The starting design is a helical minibinder of 67 residues, modelled against the strands and adjoining loops of large ribosomal subunit protein bL21 from Bacteria candidate phyla. All structures and outcomes here are computed rather than measured, so real binding may differ.

Target: MSKYAIIETGGKQYRVEEGQPVITERLPDSQAGSKVAFDRVLVIGAEGKTKIGQPYVKGAKVSGTVAAEFKGEKIKVFKYKRKTRQARRRGHRQIYTKTLIQEIRG

Starting design: DIPIKKRIGALMILLPYDDPDHVELYRELVRLLRQAVREARDPDFRRRSRRDLRHYQRELREAERRQ

Predicted starting complex, target first:
């Protein structure tokens, strides 16, 4: 039996399952070991039953513990010496948070 | 347009998964897309919604045949 949800954090939506990790954009003010809760829950499903929010499912909450914070893969590094084009070629890495989902209530 | 975008987005994320309520999820998605085509103020969102509506109406009809 897998309980799942669609949560919203940082303006983006993610599918989560109890006992599984989720990777999101960085969660503010969190670090490995931080307990987190997501109360903007758009959908909750258990086998045979699905609740769809309008837009949020009332009383729903998803909780978990941050496992890691990490940078995404570098896209490209290209070096121009001395010129402004260098700024347009710098590598960019997005920071992500990996959270282990512990409970989906609702 | 923000609340309806969120509801549509959530359903689109969920649909690739094999869920027993699959047909009801498609029905709700099509309903929301029709609303967006009629009422959305953002023209890019309305245009995308019209395109998506045509796609998901076909998928809904197929899903209903499997019931």
């Amino acid at each position: 039996m897998s309980k799942y949800a669609i949560i919203e954090t940082g303006g983006k939506q993610y599918r989560v399952e109890e006992g599984q990790p989720v990777i999101t954009e960085r969660l503010p003010d969190s670090q490995a070991g931080s307990k987190v809760a997501f109360d903007r829950v758009l959908v909750i499903g258990a086998e045979g039953k699905t609740k769809i929010g309008q837009p949020y499912v009332k009383g729903a909450k998803v909780s978990g513990t941050v496992a890691a914070e990490f940078k995404g893969e570098k896209i490209k590094v290209f070096k121009y010496k001395r010129k402004t084009r260098q700024a347009r070629r710098r590598g960019h890495r997005q920071i992500y948070t990996k959270t282990l989902i512990q409970e989906i209530r609702g | 347009d923000i609340p309806i975008k969120k509801r549509i987005g959530a359903l689109m994320i969920l649909l690739p998964y094999d869920d027993p309520d699959h047909v009801e999820l498609y029905r709700e998605l099509v309903r929301l897309l029709r609303q967006a085509v009629r009422e959305a103020r953002d023209p890019d969102f309305r245009r995308r919604s019209r395109r998506d509506l045509r796609h998901y109406q076909r998928e809904l009809r197929e899903a209903e045949r499997r019931q």

The binder's first helix supplies most of the interface. Its Lys6 forms a salt bridge with target Glu8 and a hydrogen bond to target Tyr56, while its Arg7 lies along target Gln54 and Pro55. Binder Ala10, Leu11, Ile13 and Leu14 cover a largely nonpolar target surface made of Tyr4, Ile6, Gln13, Leu42 and Ile52. In the following loop, binder Tyr17 rests on target Arg15, and binder Asp19 and Asp21 hydrogen-bond to target Tyr4 and Thr50, respectively. From the second helix, binder Glu28 reaches target Ile52.

Trial 1 is K5R+R7F, and predicted binding is reduced. Binder Lys5 has no steady partner, whereas Arg7 lies against target Gln54 and Pro55. With both changed, the binder cannot be placed reliably. A rigid ring may suit this target loop less well than a flexible arginine, but the effects of the two mutations cannot be separated.

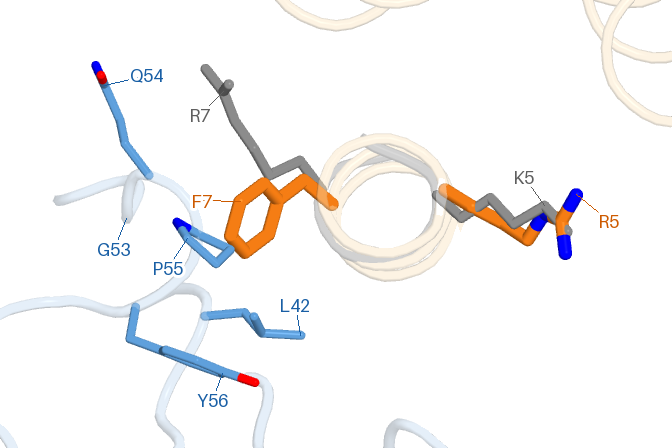
K5R+R7F laid onto the earlier pose near target Gln54 and Pro55, with old side chains in gray, new ones in orange and target residues in blue. In every panel, a dashed line is a polar contact in that particular model; some don't hold up in repeat predictions, and the text doesn't count them.

In trial 2, P43E leaves predicted binding essentially unchanged. This position is in the binder's third helix, where neither proline nor glutamate makes lasting contact with the target. The mutation is not carried forward.

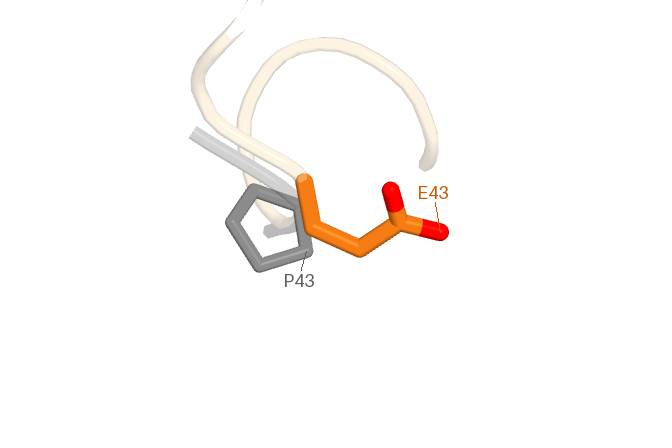
P43E, with no target residue close enough to be drawn.

L14P, in trial 3, is predicted to be tolerated. Proline usually strains a helix, but its nonpolar ring meets target Tyr4 and Ile6, as leucine does. Nearby, binder Lys6 trades its salt bridge for hydrogen bonds with target Gly11 and Gln13, and some packing shifts along the helix. These gains and losses may roughly cancel. The starting design remains the best design so far.

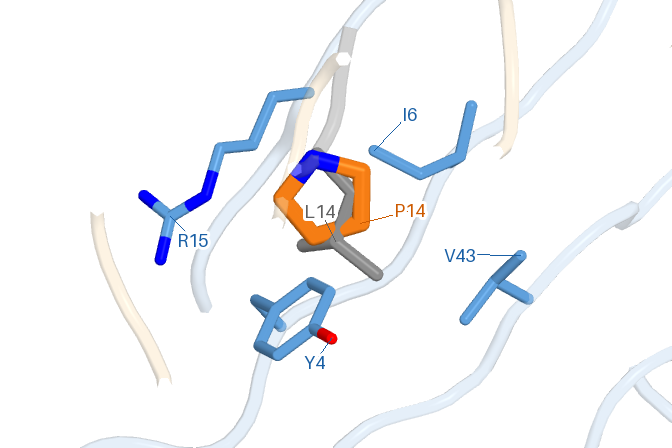
L14P beside target Tyr4, Ile6, Arg15 and Val43.

Trial 4 tests K6H, and computed binding goes down. Binder Lys6 reaches target Glu8 and Tyr56 with a long, positively charged side chain, while the histidine variant finds no dependable position on the target. Histidine is shorter and mostly neutral, so it probably cannot replace the salt bridge.

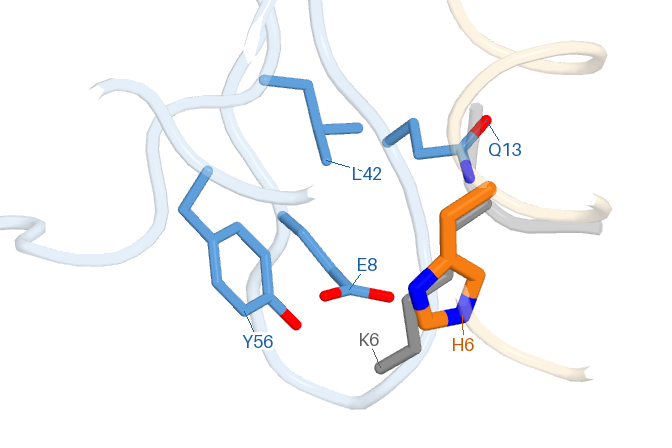
K6H near target Glu8, Gln13 and Tyr56.

In trial 5, I13Y is predicted to destabilize the complex. Binder Ile13 sits against target Ile6 and Gln13, and with tyrosine there the binding arrangement becomes uncertain. The larger ring may not fit between the helix and the target's strands.

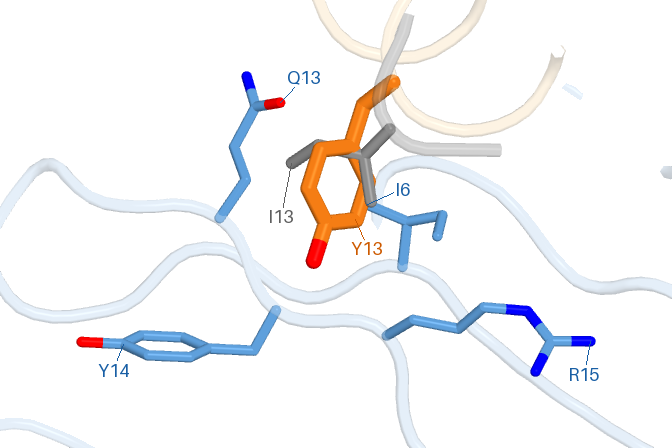
I13Y beside target Ile6, Gln13 and Arg15.

Trial 6 combines I13R+L14H, which is computed to be unfavorable. The original binder side chains both touch target Ile6, with Leu14 also meeting target Tyr4, and the variant has no well-defined placement. Putting charged or polar groups over this nonpolar patch is a likely cost, though neither mutation can be blamed individually.

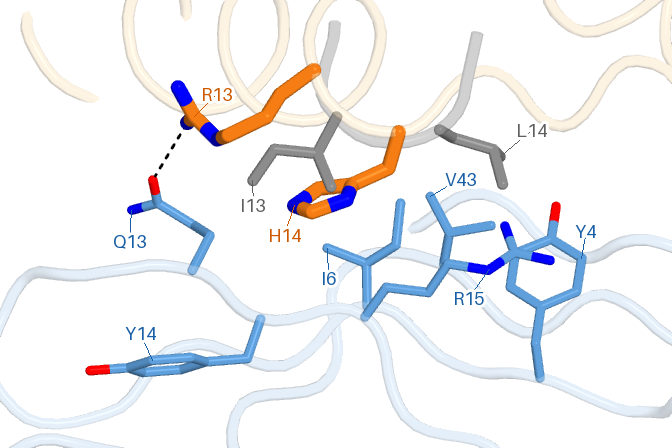
I13R+L14H near target Tyr4, Ile6 and Gln13.

With K6E in trial 7, predicted binding is reduced. The binder lysine that pairs with target Glu8 becomes an acid, and no reliable complex emerges. Charge repulsion is plausible, but since histidine also does worse, losing the long, positive side chain may be explanation enough.

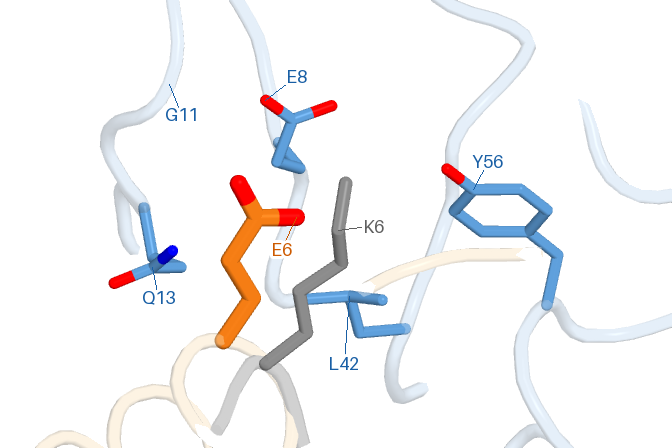
K6E with target Glu8, Gln13 and Tyr56.

Trial 8, D21Y, is predicted to be damaging. Asp21 in the binder's loop hydrogen-bonds to both the backbone and the side chain of target Thr50, whereas the tyrosine variant's position is unresolved. A bulky ring probably cannot reproduce that short-range polar geometry.

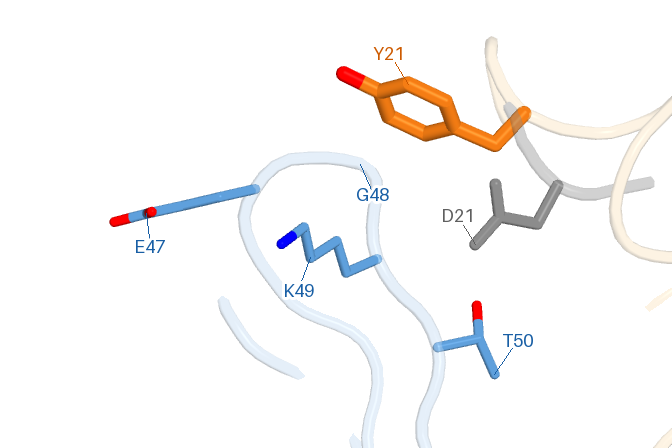
D21Y near target Gly48, Lys49 and Thr50.

Trial 9 introduces G9R, and computed binding goes up sharply. Gly9 in the binder's first helix has no steady contact, but arginine lies against target Gln13. The backbone of binder Lys6 also gains a hydrogen bond to that glutamine, although binder Leu11 loses touch with target Ile52. The gain may come both from the added contact and from a steadier helix, since arginine favors helices far more than glycine does. This variant becomes the best design so far.

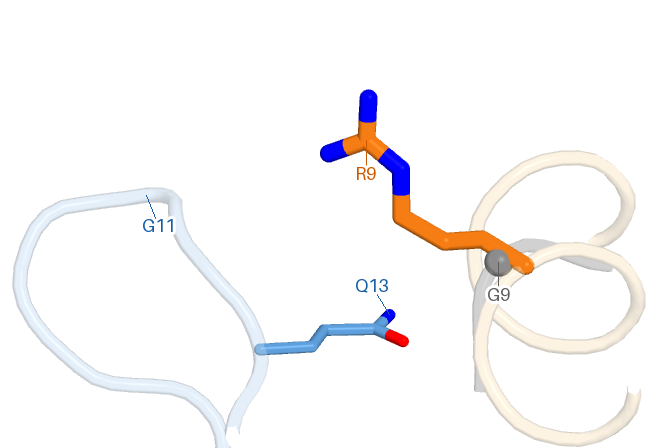
G9R beside target Gly11 and Gln13.

In trial 10, K6E+D19W is predicted to destabilize the complex severely. Binder Lys6 loses the amine that serves target Glu8 and Tyr56, and binder Asp19 loses the acid that hydrogen-bonds to target Tyr4. No trustworthy arrangement remains. K6E is already unfavorable alone in the starting design, so this result says little about tryptophan at position 19.

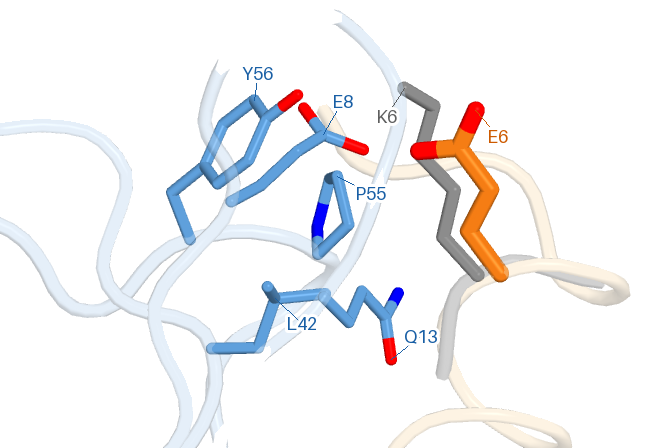
K6E from the K6E+D19W variant, laid onto the earlier pose near target Glu8 and Tyr56.

Trial 11 makes L14D, and predicted binding is greatly reduced. Binder Leu14 covers target Tyr4 and Ile6, while the aspartate variant fails to settle in a clear position. Burying a charge there would be costly. The earlier tolerance of proline suggests that nonpolar character matters more than leucine's exact shape.

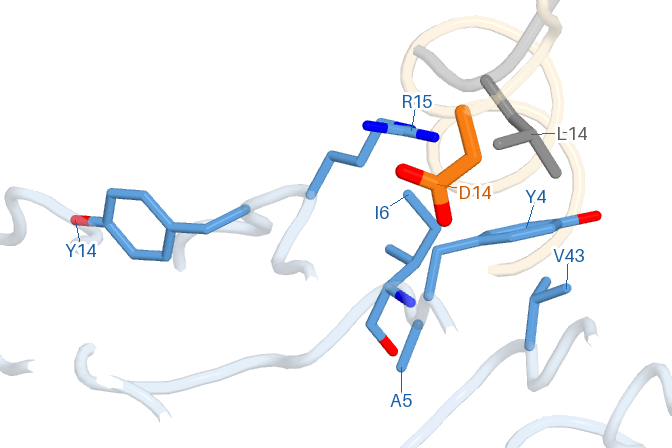
L14D laid onto the earlier pose beside target Tyr4, Ile6 and Val43.

E28N, in trial 12, is predicted to be advantageous. From the binder's second helix, both glutamate and asparagine touch target Ile52. The differences lie elsewhere: binder Leu11 regains its contact with that isoleucine, and binder Leu14 adds target Arg15 and Val43. A shorter, uncharged side chain beside the nonpolar Ile52 may let the helices seat more closely. E28N joins G9R in the best design so far.

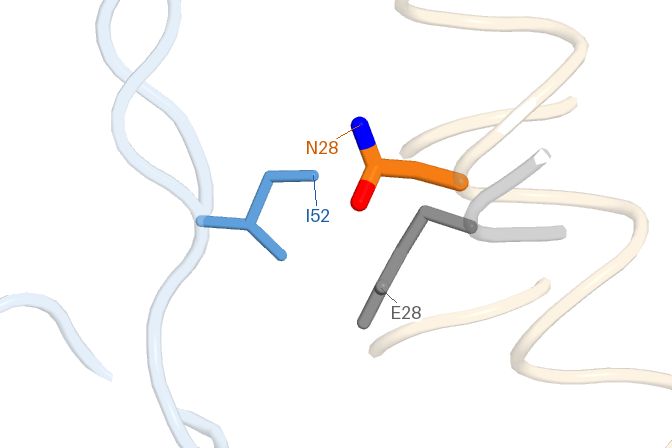
E28N next to target Ile52.

Trial 13 tries R7T, and computed binding goes down. In the best design so far, binder Arg7 hydrogen-bonds to the backbone of target Gly53 and lies along target Gln54 and Pro55. Threonine keeps the hydrogen bond but loses the packing, which suggests that arginine's length is useful. New contacts from binder Lys6 to target Pro55 and from binder Glu24 to target Thr50 apparently do not compensate.

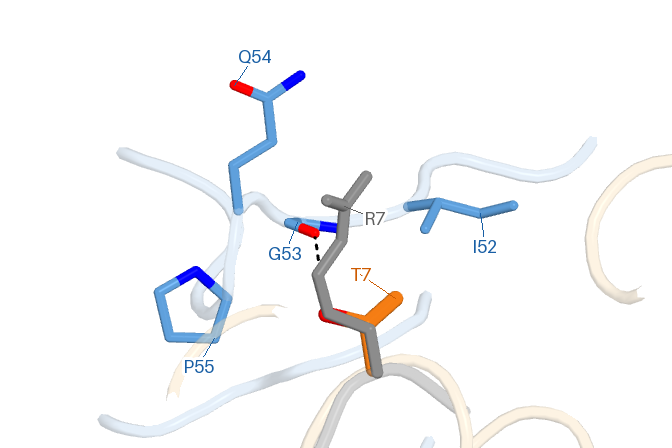
R7T beside target Gly53, Gln54 and Pro55.

In trial 14, R9G is computed to be strongly unfavorable. Returning to glycine removes the binder side chain that rests on target Gln13, and the modelled complex becomes uncertain. This mirrors trial 9 and indicates that Arg9 still matters with Asn28 present.

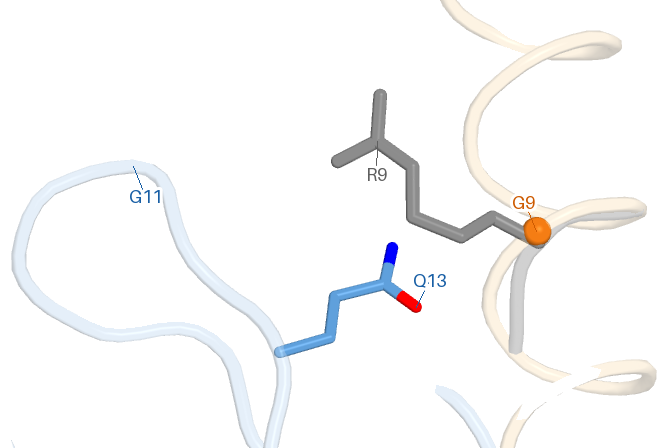
R9G laid onto the earlier pose near target Gly11 and Gln13.

Trial 15 is Y17W, and computed binding goes down steeply. Tryptophan rests on target Arg15 as tyrosine does, but surrounding contacts of the best design so far disappear. Binder Asp19 loses a salt bridge with target Arg15, binder Asp21 a hydrogen bond to target Tyr4, and binder Leu25 its packing against target Thr50. The larger ring seems to keep its own contact by displacing the loop around it.

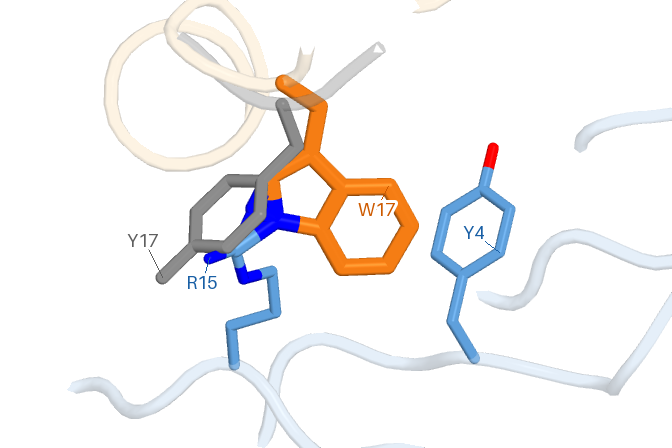
Y17W with target Tyr4 and Arg15.

With Y17Q in trial 16, predicted binding is much reduced. Glutamine lacks the flat aromatic face that binder Tyr17 offers target Arg15, and the variant cannot be positioned with any certainty. Together with the tryptophan result, this suggests that the site prefers a ring of about tyrosine's size.

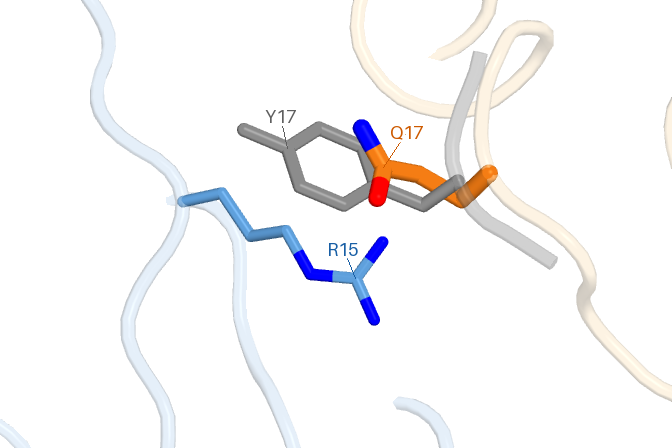
Y17Q beside target Arg15.

Trial 17 pairs I4L+P20V and is predicted to stabilize the complex. Binder position 4, in the first helix, has no steady contact before or after. In the loop, Pro20 only grazes target Met1 and Gly48, whereas Val20 sits against target Tyr4. Binder Glu24 also gains a hydrogen bond to target Thr50. In exchange, binder Leu14 leaves target Arg15 and Val43, and binder Asp19 stops packing against target Tyr4 and comes near the like-charged target Glu17. Valine's nonpolar contact is a plausible source of the gain, but neither mutation is tested alone. Both are carried forward.

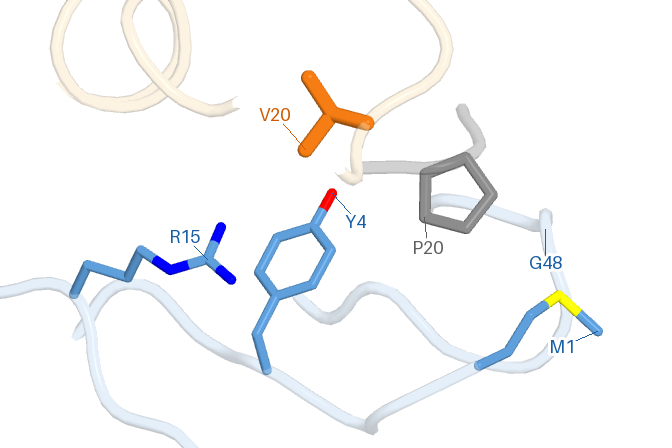
P20V near target Met1, Tyr4 and Gly48.

In trial 18, L11F+L14F is predicted to be highly damaging. Binder Leu11 meets target Ile52, and binder Leu14 meets target Tyr4 and Ile6, but with phenylalanines no convincing complex is modelled. Both positions stay nonpolar, so excess bulk or poor shape at one or both is the likelier cause.

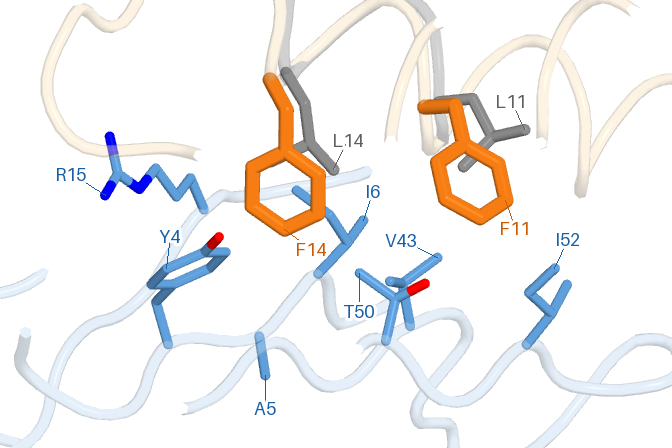
L11F+L14F near target Tyr4, Ile6, Val43 and Ile52.

The best design overall is that of trial 17, which carries I4L+G9R+P20V+E28N. Its predicted binding is greatly improved over the start, and its interface is modelled with confidence.

Final design: DIPLKKRIRALMILLPYDDVDHVELYRNLVRLLRQAVREARDPDFRRRSRRDLRHYQRELREAERRQ

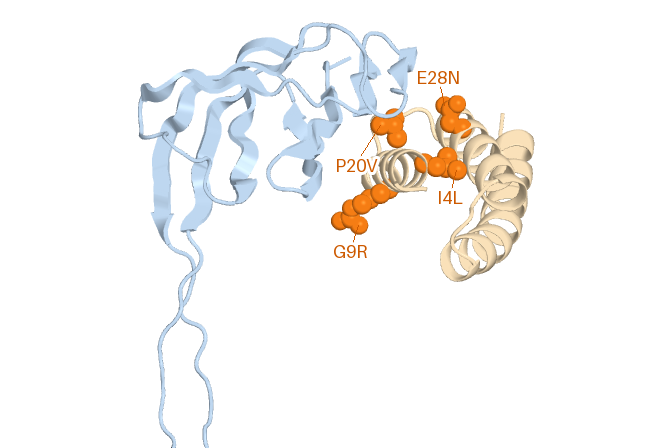
The whole final complex, with the target in pale blue, the binder in pale orange and side chains that differ from the start as orange spheres.

Against this target, the predictions favor a helix that lays small to medium nonpolar side chains, here binder Ala10, Leu11, Ile13 and Leu14, over target Tyr4, Ile6, Leu42 and Ile52. Long, positive binder residues border that patch: Lys6 for target Glu8 and Tyr56, Arg7 for the target loop from Gly53 to Pro55, and Arg9 for target Gln13. Beyond the helix, they favor binder Tyr17 on target Arg15 and a short, neutral Asn28 beside target Ile52. Binder Val20 on target Tyr4 is supported only together with Leu4. Binder Asp19 and Glu24 add polar contacts to target Arg15 and Thr50, though their separate contributions are untested.

The predictions argue against glycine at binder position 9, losing the positive charge at 6, shortening 7, placing an acid at 14, and putting tyrosine at 13 or 21. They also disfavor enlarging 11 and 14 together, and exchanging Tyr17 for either a larger ring or a nonaromatic amide.